The site on this endolysin posed a mixed chemical problem: a binder had to satisfy the exposed backbone of a loop while fitting among aromatic, aliphatic and charged side chains. All structures and changes in binding described here came from computational prediction, with no laboratory measurement.

Target sequence: MQLNDKGKDLIKFYEGCKLVAYKCSANHDTIGFGNTFYEDGTKVKPGDKISQERANDLFNIIAKDFADKVAPLVKSPVTPNQFGALVSFAYNAGIGNLKSSTLLKKVNANPNDPSIALEFAKWDKAGGKVLAGLTKRRASESKLYFTP

Starting minibinder, 88 residues: DEFDEKDLEKLMNFLNKMEKGLVNPKLAVDVSVNAGNDTYSFKQKPDGSPTFSTTDDKVFELYKDIKMADDPEEIKKIMKDFKKELKQ

The two are predicted to dock like this:
Amino acid sequence: MQLNDKGKDLIKFYEGCKLVAYKCSANHDTIGFGNTFYEDGTKVKPGDKISQERANDLFNIIAKDFADKVAPLVKSPVTPNQFGALVSFAYNAGIGNLKSSTLLKKVNANPNDPSIALEFAKWDKAGGKVLAGLTKRRASESKLYFTP
Amino acid sequence: DEFDEKDLEKLMNFLNKMEKGLVNPKLAVDVSVNAGNDTYSFKQKPDGSPTFSTTDDKVFELYKDIKMADDPEEIKKIMKDFKKELKQ
């Protein structure tokens, strides 16, 4: 399974692209489209700068790595949009959180279960607080999931 | 300080075009500018999500704030407040 353009665009929209390293809300050095590591596993460092072309290449490499890790977790016949929504979730919330989630359990039981929308919506917190940005991101992922 | 009146005008024009795209998802937008030591790019296809990139910490935070907005009127208010602060 490959991450489609709609899934990539969704991730890029919510991450935005920063060409000079900054501290994310979790205090990690971050660059490009929400990347805390480069493709060789080295950490982003304060003051790092990259070109737009490098940011695009890094995104495609890292997003493919996320897709490759999500694919074996999906045991049901999902559409490209459903897969893209799950990869977008994992990109933000983490592979481990997807793997242990009721969201994934329901996808694997029946990928067309309408209650899957509610499972996306549950993941709206950082540090125990609901963040409006996460609420919107989960809703956008749910919308993509249910787009044919 | 390398940020002059021409740089402010370029950034203001960029922000205006970005706002038009953000409040109208069907509008095609492709704008890129350099202002001072910073770069800014916003690209939107009529049926796709936009892509935004910058070197500027403040404008990146503006983008993150806009992603939290509920509707076009909230986007316009956030943008209006930022543009006003930028001129100060």
């Amino acid at each position: 399974m490959q991450l489609n353009d709609k899934g990539k665009d969704l991730i890029k929209f919510y991450e935005g692209c920063k060409l000079v390293a900054y501290k994310c809300s979790a205090n990690h050095d971050t660059i490009g489209f929400g990347n805390t590591f480069y493709e060789d596993g080295t950490k982003v460092k304060p003051g790092d700068k990259i070109s737009q072309e490098r940011a695009n290449d890094l995104f495609n490499i890292i997003a493919k790595d996320f897709a490759d890790k999500v694919a074996p977790l999906v045991k049901s016949p999902v559409t490209p949009n459903q897969f893209g929504a799950l990869v977008s979730f994992a990109y933000n919330a983490g592979i481990g959180n997807l793997k242990s989630s009721t969201l994934l359990k329901k996808v694997n039981a029946n990928p067309n279960d309408p209650s899957i929308a509610l499972e996306f919506a549950k993941w709206d917190k950082a540090g125990g607080k609901v963040l409006a940005g996460l609420t919107k991101r989960r809703a956008s992922e749910s919308k993509l999931y249910f787009t044919p | 300080d390398e940020f002059d009146e021409k740089d402010l005008e370029k950034l203001m024009n960029f922000l205006n075009k970005m706002e038009k795209g953000l409040v109208n998802p069907k509008l095609a937008v492709d704008v890129s500018v350099n202002a001072g030591n910073d770069t800014y790019s916003f690209k939107q296809k009529p049926d796709g999500s936009p892509t935004f990139s910058t070197t500027d910490d403040k404008v990146f935070e503006l983008y993150k704030d806009i992603k939290m907005a509920d509707d076009p009127e909230e986007i316009k208010k956030i943008m209006k407040d930022f543009k006003k602060e930028l001129k100060q």

In the starting model, the binder's third strand lay along the target loop, with binder F52 and T54 hydrogen bonding to its backbone. The binder's second helix presented D57, F60, Y63 and K67 to the target surface between F13 and Y22. Each design was made from the best one so far, the incumbent, and compared with it. All replacements were in the binder.

## Design 1

Replacing T to H at position 54, F to Y at position 60 and K to Q at position 67 greatly decreased predicted affinity. The original residues had contacted the target's loop and its F13 and Y14. The variant could not be placed reliably, and no single replacement could be blamed.

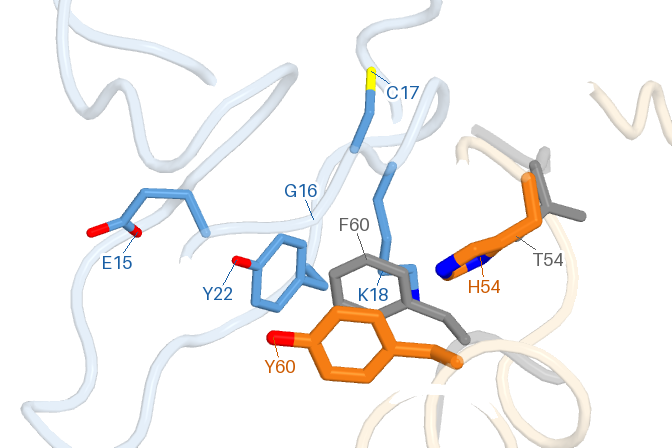
F to Y at position 60 and T to H at position 54 near target C17, K18 and Y22, with old side chains gray, new ones orange and target residues blue. Throughout, dashed lines are the polar contacts of just the one model drawn; some don't hold up in repeat predictions, and the text doesn't count them.

## Design 2

A to F at position 69 was predicted to be deleterious. The backbone of A69 had hydrogen bonded to target K136, whereas F69 made no persistent contact. The bulky ring may have shifted this binder loop out of register.

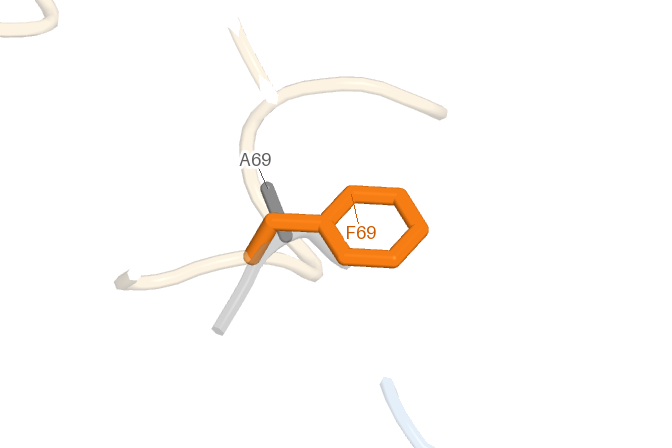
A to F at position 69, with no target residue near enough to draw.

## Design 3

With T to Y at position 39, the design was predicted to bind better. Threonine on the second strand had only grazed target L19, while tyrosine rested against it, probably because the longer aromatic side chain could reach and cover the leucine. This design became the incumbent, carrying Y39 forward.

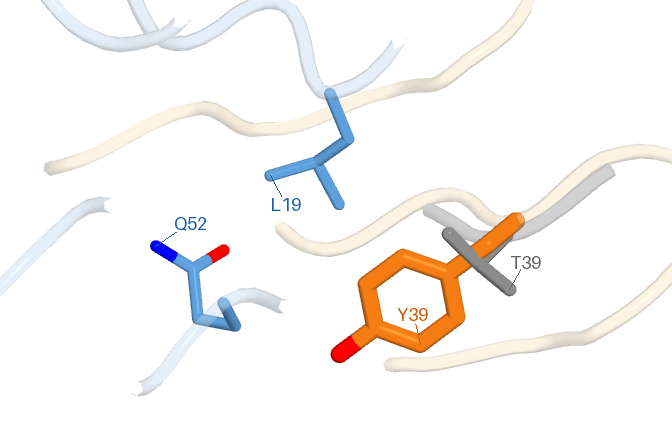
T to Y at position 39, beside target L19 and Q52.

## Design 4

Predicted affinity fell sharply with T to N at position 55, K to V at position 67 and M to E at position 68. T55 had touched target L19 and V20, K67 target F13 and Y14, and M68 target A132. No dependable complex emerged. Greater polarity at nonpolar contacts was one possible cause.

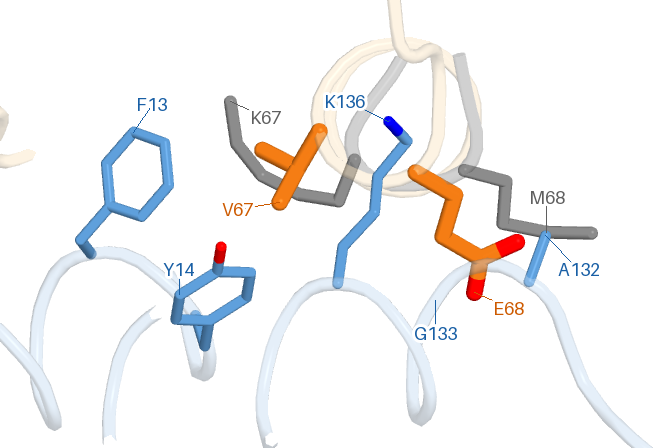
K to V at position 67 and M to E at position 68, overlaid on the earlier pose near target F13, Y14 and A132.

## Design 5

The combination of D to W at position 56, F to W at position 60 and A to Y at position 69 was predicted to bind far worse. Its placement was uncertain. All three side chains grew, which may have disturbed the fit of position 60 against the target loop or the backbone bond from position 69 to target K136.

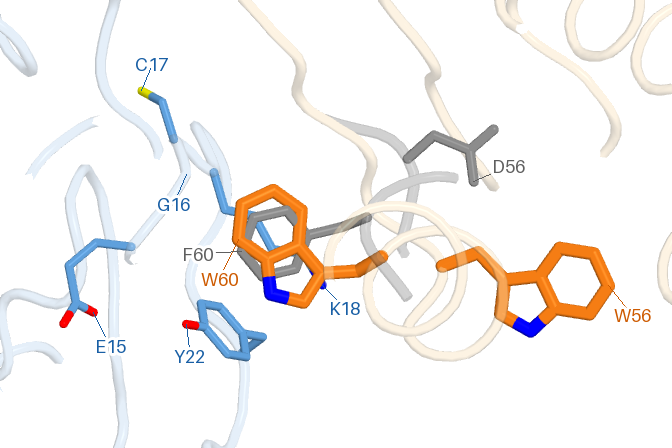
F to W at position 60 and D to W at position 56, near target G16, K18 and Y22.

## Design 6

T to V at position 51 was predicted to be neutral. Both of these similarly shaped residues lay against target F33 from the third strand, suggesting that the hydroxyl contributed little. The incumbent kept T51.

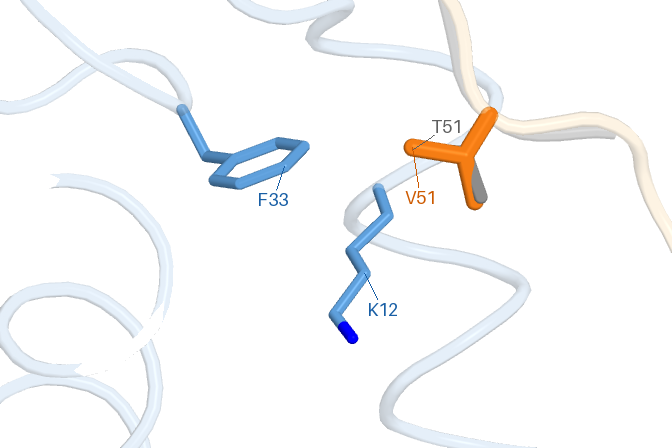
T to V at position 51, with target K12 and F33.

## Design 7

I to A at position 66 decreased predicted affinity. Neither residue contacted the target steadily, but binder Y63 lost its hydrogen bond to the target F13 backbone and its contact with G16, while binder M68 gained contact with target G133. Isoleucine probably helped to position the second helix.

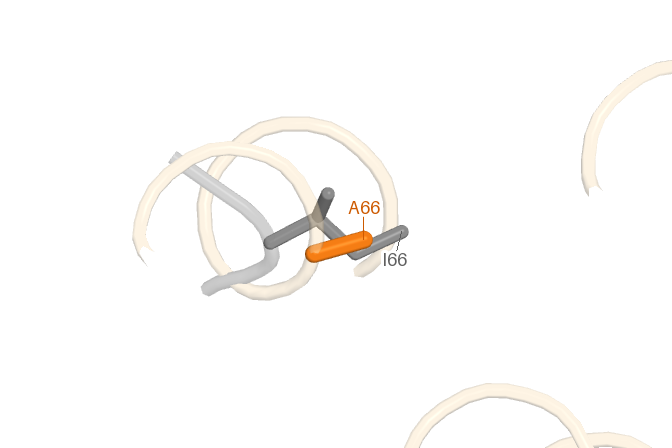
I to A at position 66, with no target residue within drawing range.

## Design 8

S to L at position 53 was predicted to be strongly deleterious. This third-strand serine had sat against target C17 and hydrogen bonded to target Q52; with leucine, no credible binding mode was found. Leucine lacked the hydroxyl and was perhaps too large for the space.

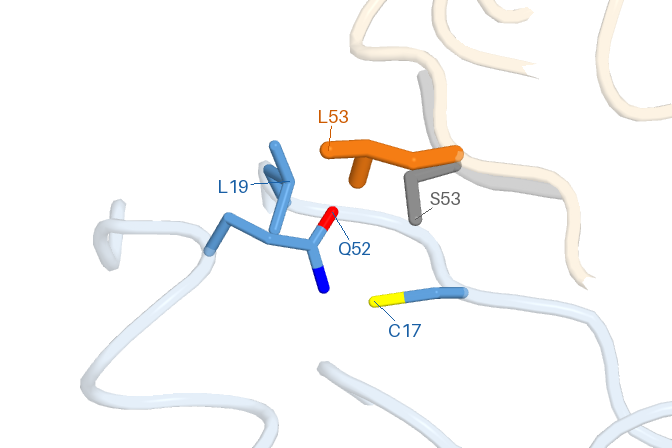
S to L at position 53, superposed on the earlier pose beside target C17, L19 and Q52.

## Design 9

The design with D to E at position 57 was predicted to bind worse. Aspartate had formed a salt bridge with target K18, which glutamate scarcely reached. Because the charge was unchanged, the extra methylene presumably misplaced the carboxylate.

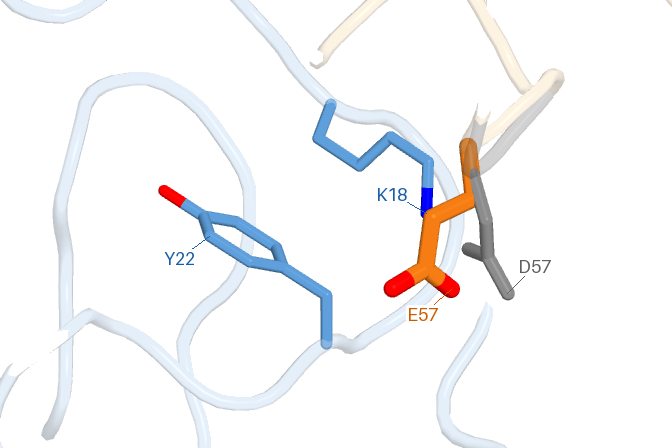
D to E at position 57, near target K18 and Y22.

## Design 10

Together, S to Y at position 53, T to L at position 55 and F to Y at position 60 caused a large decrease in predicted affinity. All three original residues had rested on the target loop, and the variant had no trustworthy pose. Bulk at position 53 was a plausible contributor, given design 8, but was not isolated here.

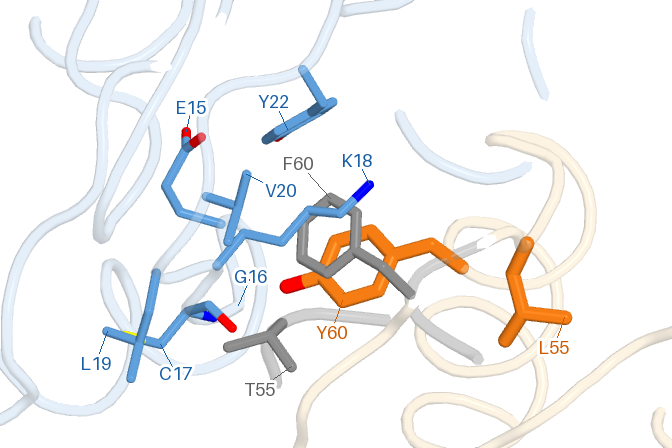
F to Y at position 60 and T to L at position 55, along target G16 to V20 and Y22.

## Design 11

Y to S at position 39, S to P at position 53 and Y to W at position 63 were jointly predicted to be highly deleterious. The binder's position became uncertain. The replaced side chains had contacted target L19, Q52 and F13, respectively, and proline may also have distorted the pairing strand.

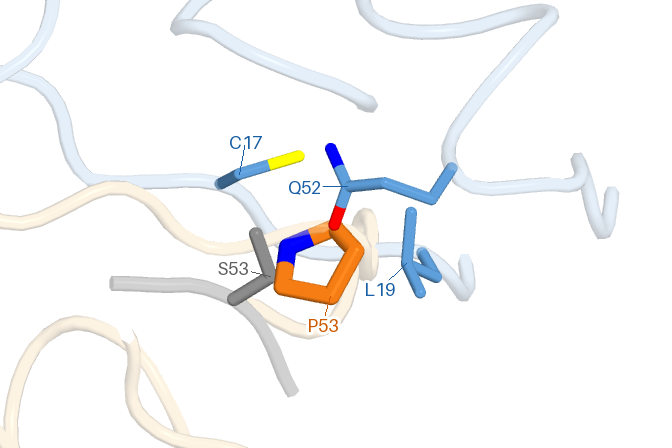
S to P at position 53, laid over the earlier pose with target C17, L19 and Q52.

## Design 12

A design carrying P to L at position 50, F to I at position 52 and F to L at position 60 was predicted to bind much worse. P50 had touched target F13, F52 had paired with the target C17 backbone, and F60 had covered the loop. Without a reliable model of the complex, the cause remained unresolved.

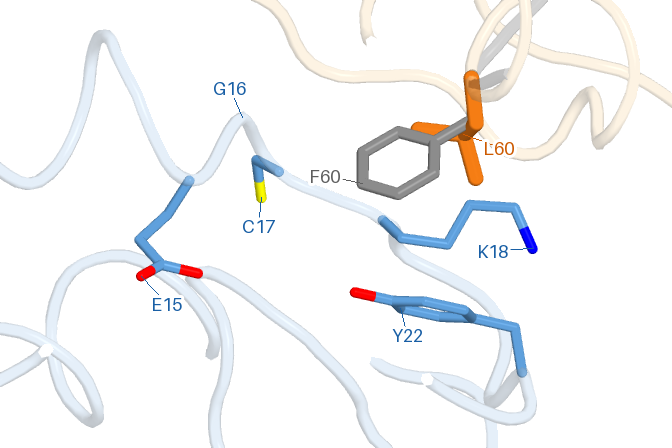
F to L at position 60, overlaid on the earlier pose near target G16, C17, K18 and Y22.

## Design 13

Predicted affinity dropped steeply after F to D at position 52, K to R at position 64 and A to I at position 69. No convincing pose remained. F52 and A69 had bonded through their backbones to target C17 and K136, so their replacements may have acted through the binder's conformation; K64 had only brushed target Y22.

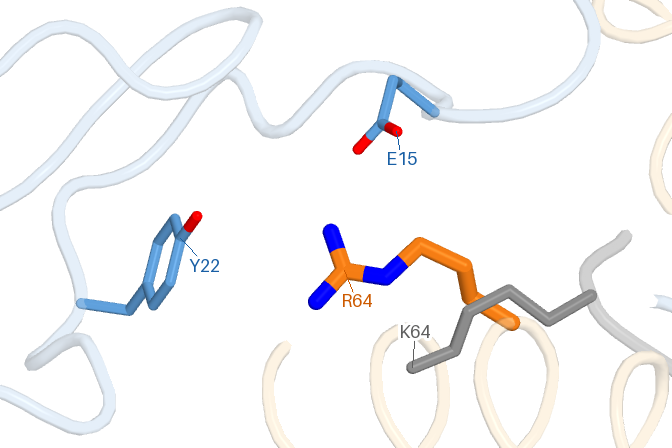
K to R at position 64, with target E15 and Y22.

## Design 14

F to M at position 60, alone, was predicted to be severely deleterious. The phenyl ring had lain across target G16, C17, K18 and Y22, and the methionine variant could not be positioned with confidence. A flexible chain probably matched this surface less well than a flat ring.

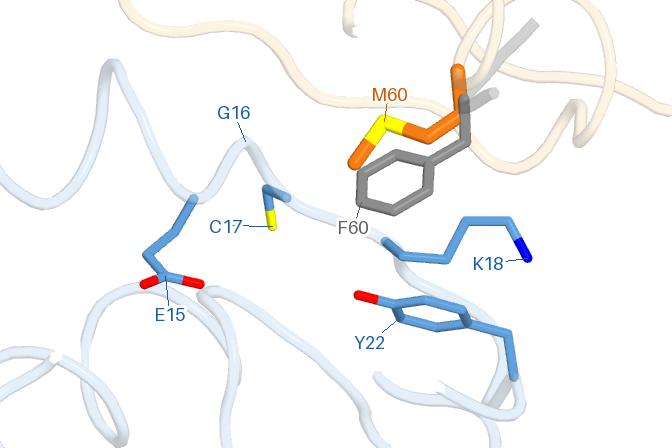
F to M at position 60, facing target G16, C17, K18 and Y22.

## Design 15

With T to F at position 54, predicted affinity decreased greatly. The backbone hydrogen bonds to target C17 and L19 persisted, and binder T51 gained contact with target K12. The contacts did not explain the loss.

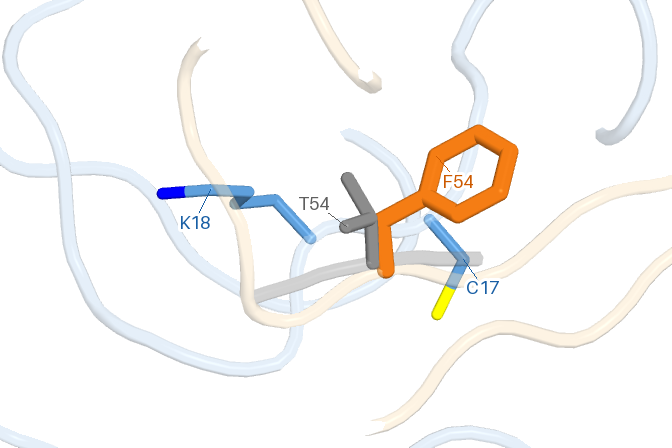
T to F at position 54, beside target C17 and K18.

## Design 16

S to A at position 49, P to A at position 50 and K to I at position 67 increased predicted affinity. A49 retained contact with target D9 but not F13, which A50 still touched. I67 lay against target F13 and Y14, as lysine had, and added a backbone hydrogen bond to target K136.

Elsewhere, binder K45 gained a salt bridge to target D9, binder K64 a hydrogen bond to the target Y14 backbone, and binder M68 contact with target G133. Isoleucine may have suited the aromatic patch, and the strand replacements may have let the binder settle differently, but their contributions were not separable. All three joined Y39 in the new incumbent.

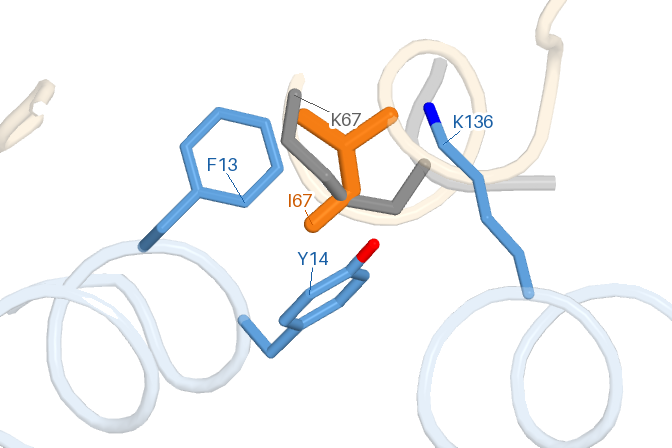
K to I at position 67, with target F13, Y14 and K136.

## Design 17

Combining A to I at position 50, F to M at position 60 and K to S at position 64 gave a design predicted to bind worse. I50 still touched target F13, but M60 lacked the contact with target Y22, and S64 lost lysine's hydrogen bonds to the target Y14 and E15 backbone. The salt bridge from binder K45 also disappeared. New contacts from binder S53 and D57 to target L19 and Y22 apparently did not compensate.

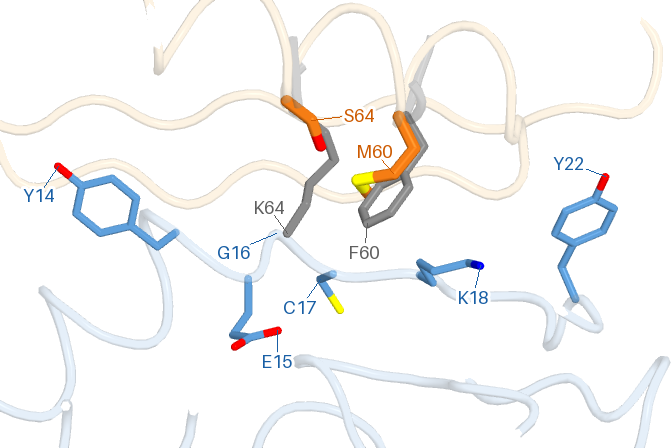
F to M at position 60 and K to S at position 64, near target Y14 to K18 and Y22.

## Design 18

N to D at position 37, A to P at position 50 and Y to F at position 63 lowered predicted affinity. Position 37 stayed out of steady contact, and binder A49, P50 and F63 all touched target F13. However, F63 lacked tyrosine's hydrogen bond to that residue's backbone, and the bonds from binder K45 and I67 to target D9 and K136 were lost. These polar losses may together have accounted for the result.

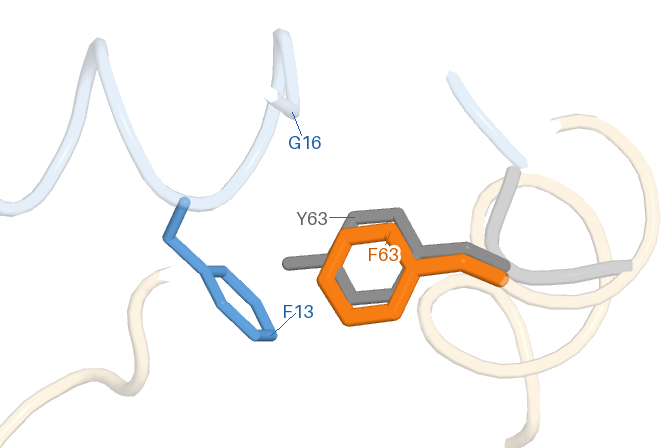
Y to F at position 63, beside target F13 and G16.

## Design 19

I to L at position 67 left predicted affinity essentially unchanged. Leucine kept the contacts with target F13 and Y14 but not the backbone hydrogen bond to K136, suggesting that this bond mattered little. The incumbent retained I67.

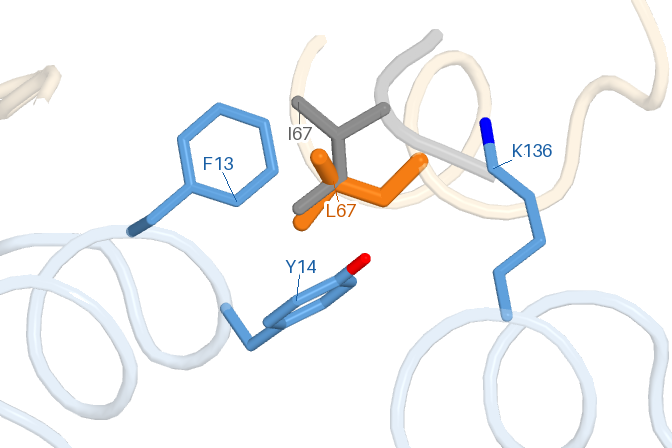
I to L at position 67, with target F13, Y14 and K136.

## The resulting binder

Design 16 was the best overall, with a confidently modelled interface, and was predicted to bind far better than the start. It carried T to Y at position 39, S to A at position 49, P to A at position 50 and K to I at position 67.

Final sequence: DEFDEKDLEKLMNFLNKMEKGLVNPKLAVDVSVNAGNDYYSFKQKPDGAATFSTTDDKVFELYKDIIMADDPEEIKKIMKDFKKELKQ

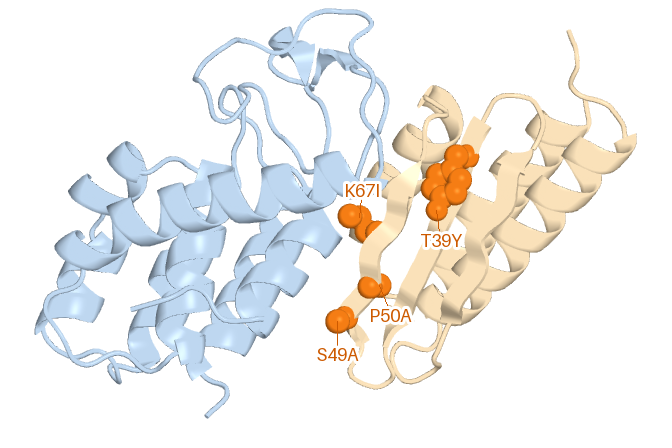
The whole final complex, with the target pale blue, the binder pale orange and side chains differing from the start as orange spheres.

The predictions favored a strand paired through binder positions 52 and 54 with the backbone of target C17 and L19. Around it, they preferred a small hydrogen-bonding serine at 53, threonine over phenylalanine at 54, the short carboxylate of D57 for target K18, and a phenyl ring at 60 across the loop and target Y22. Tyrosine at 39 extended the interface over target L19.

Alanines at 49 and 50 and an aliphatic residue at 67, facing target F13 and Y14, were favored as a group. Binder Y63 and K64 appeared useful as donors to the target backbone, although they were changed only in combinations. Valine at 51 and leucine at 67 were tolerated. The predictions disfavored added bulk at 53, 54 or 69, a longer acid at 57, methionine at 60, and trimming I66, which seemed to support the interface without being part of it.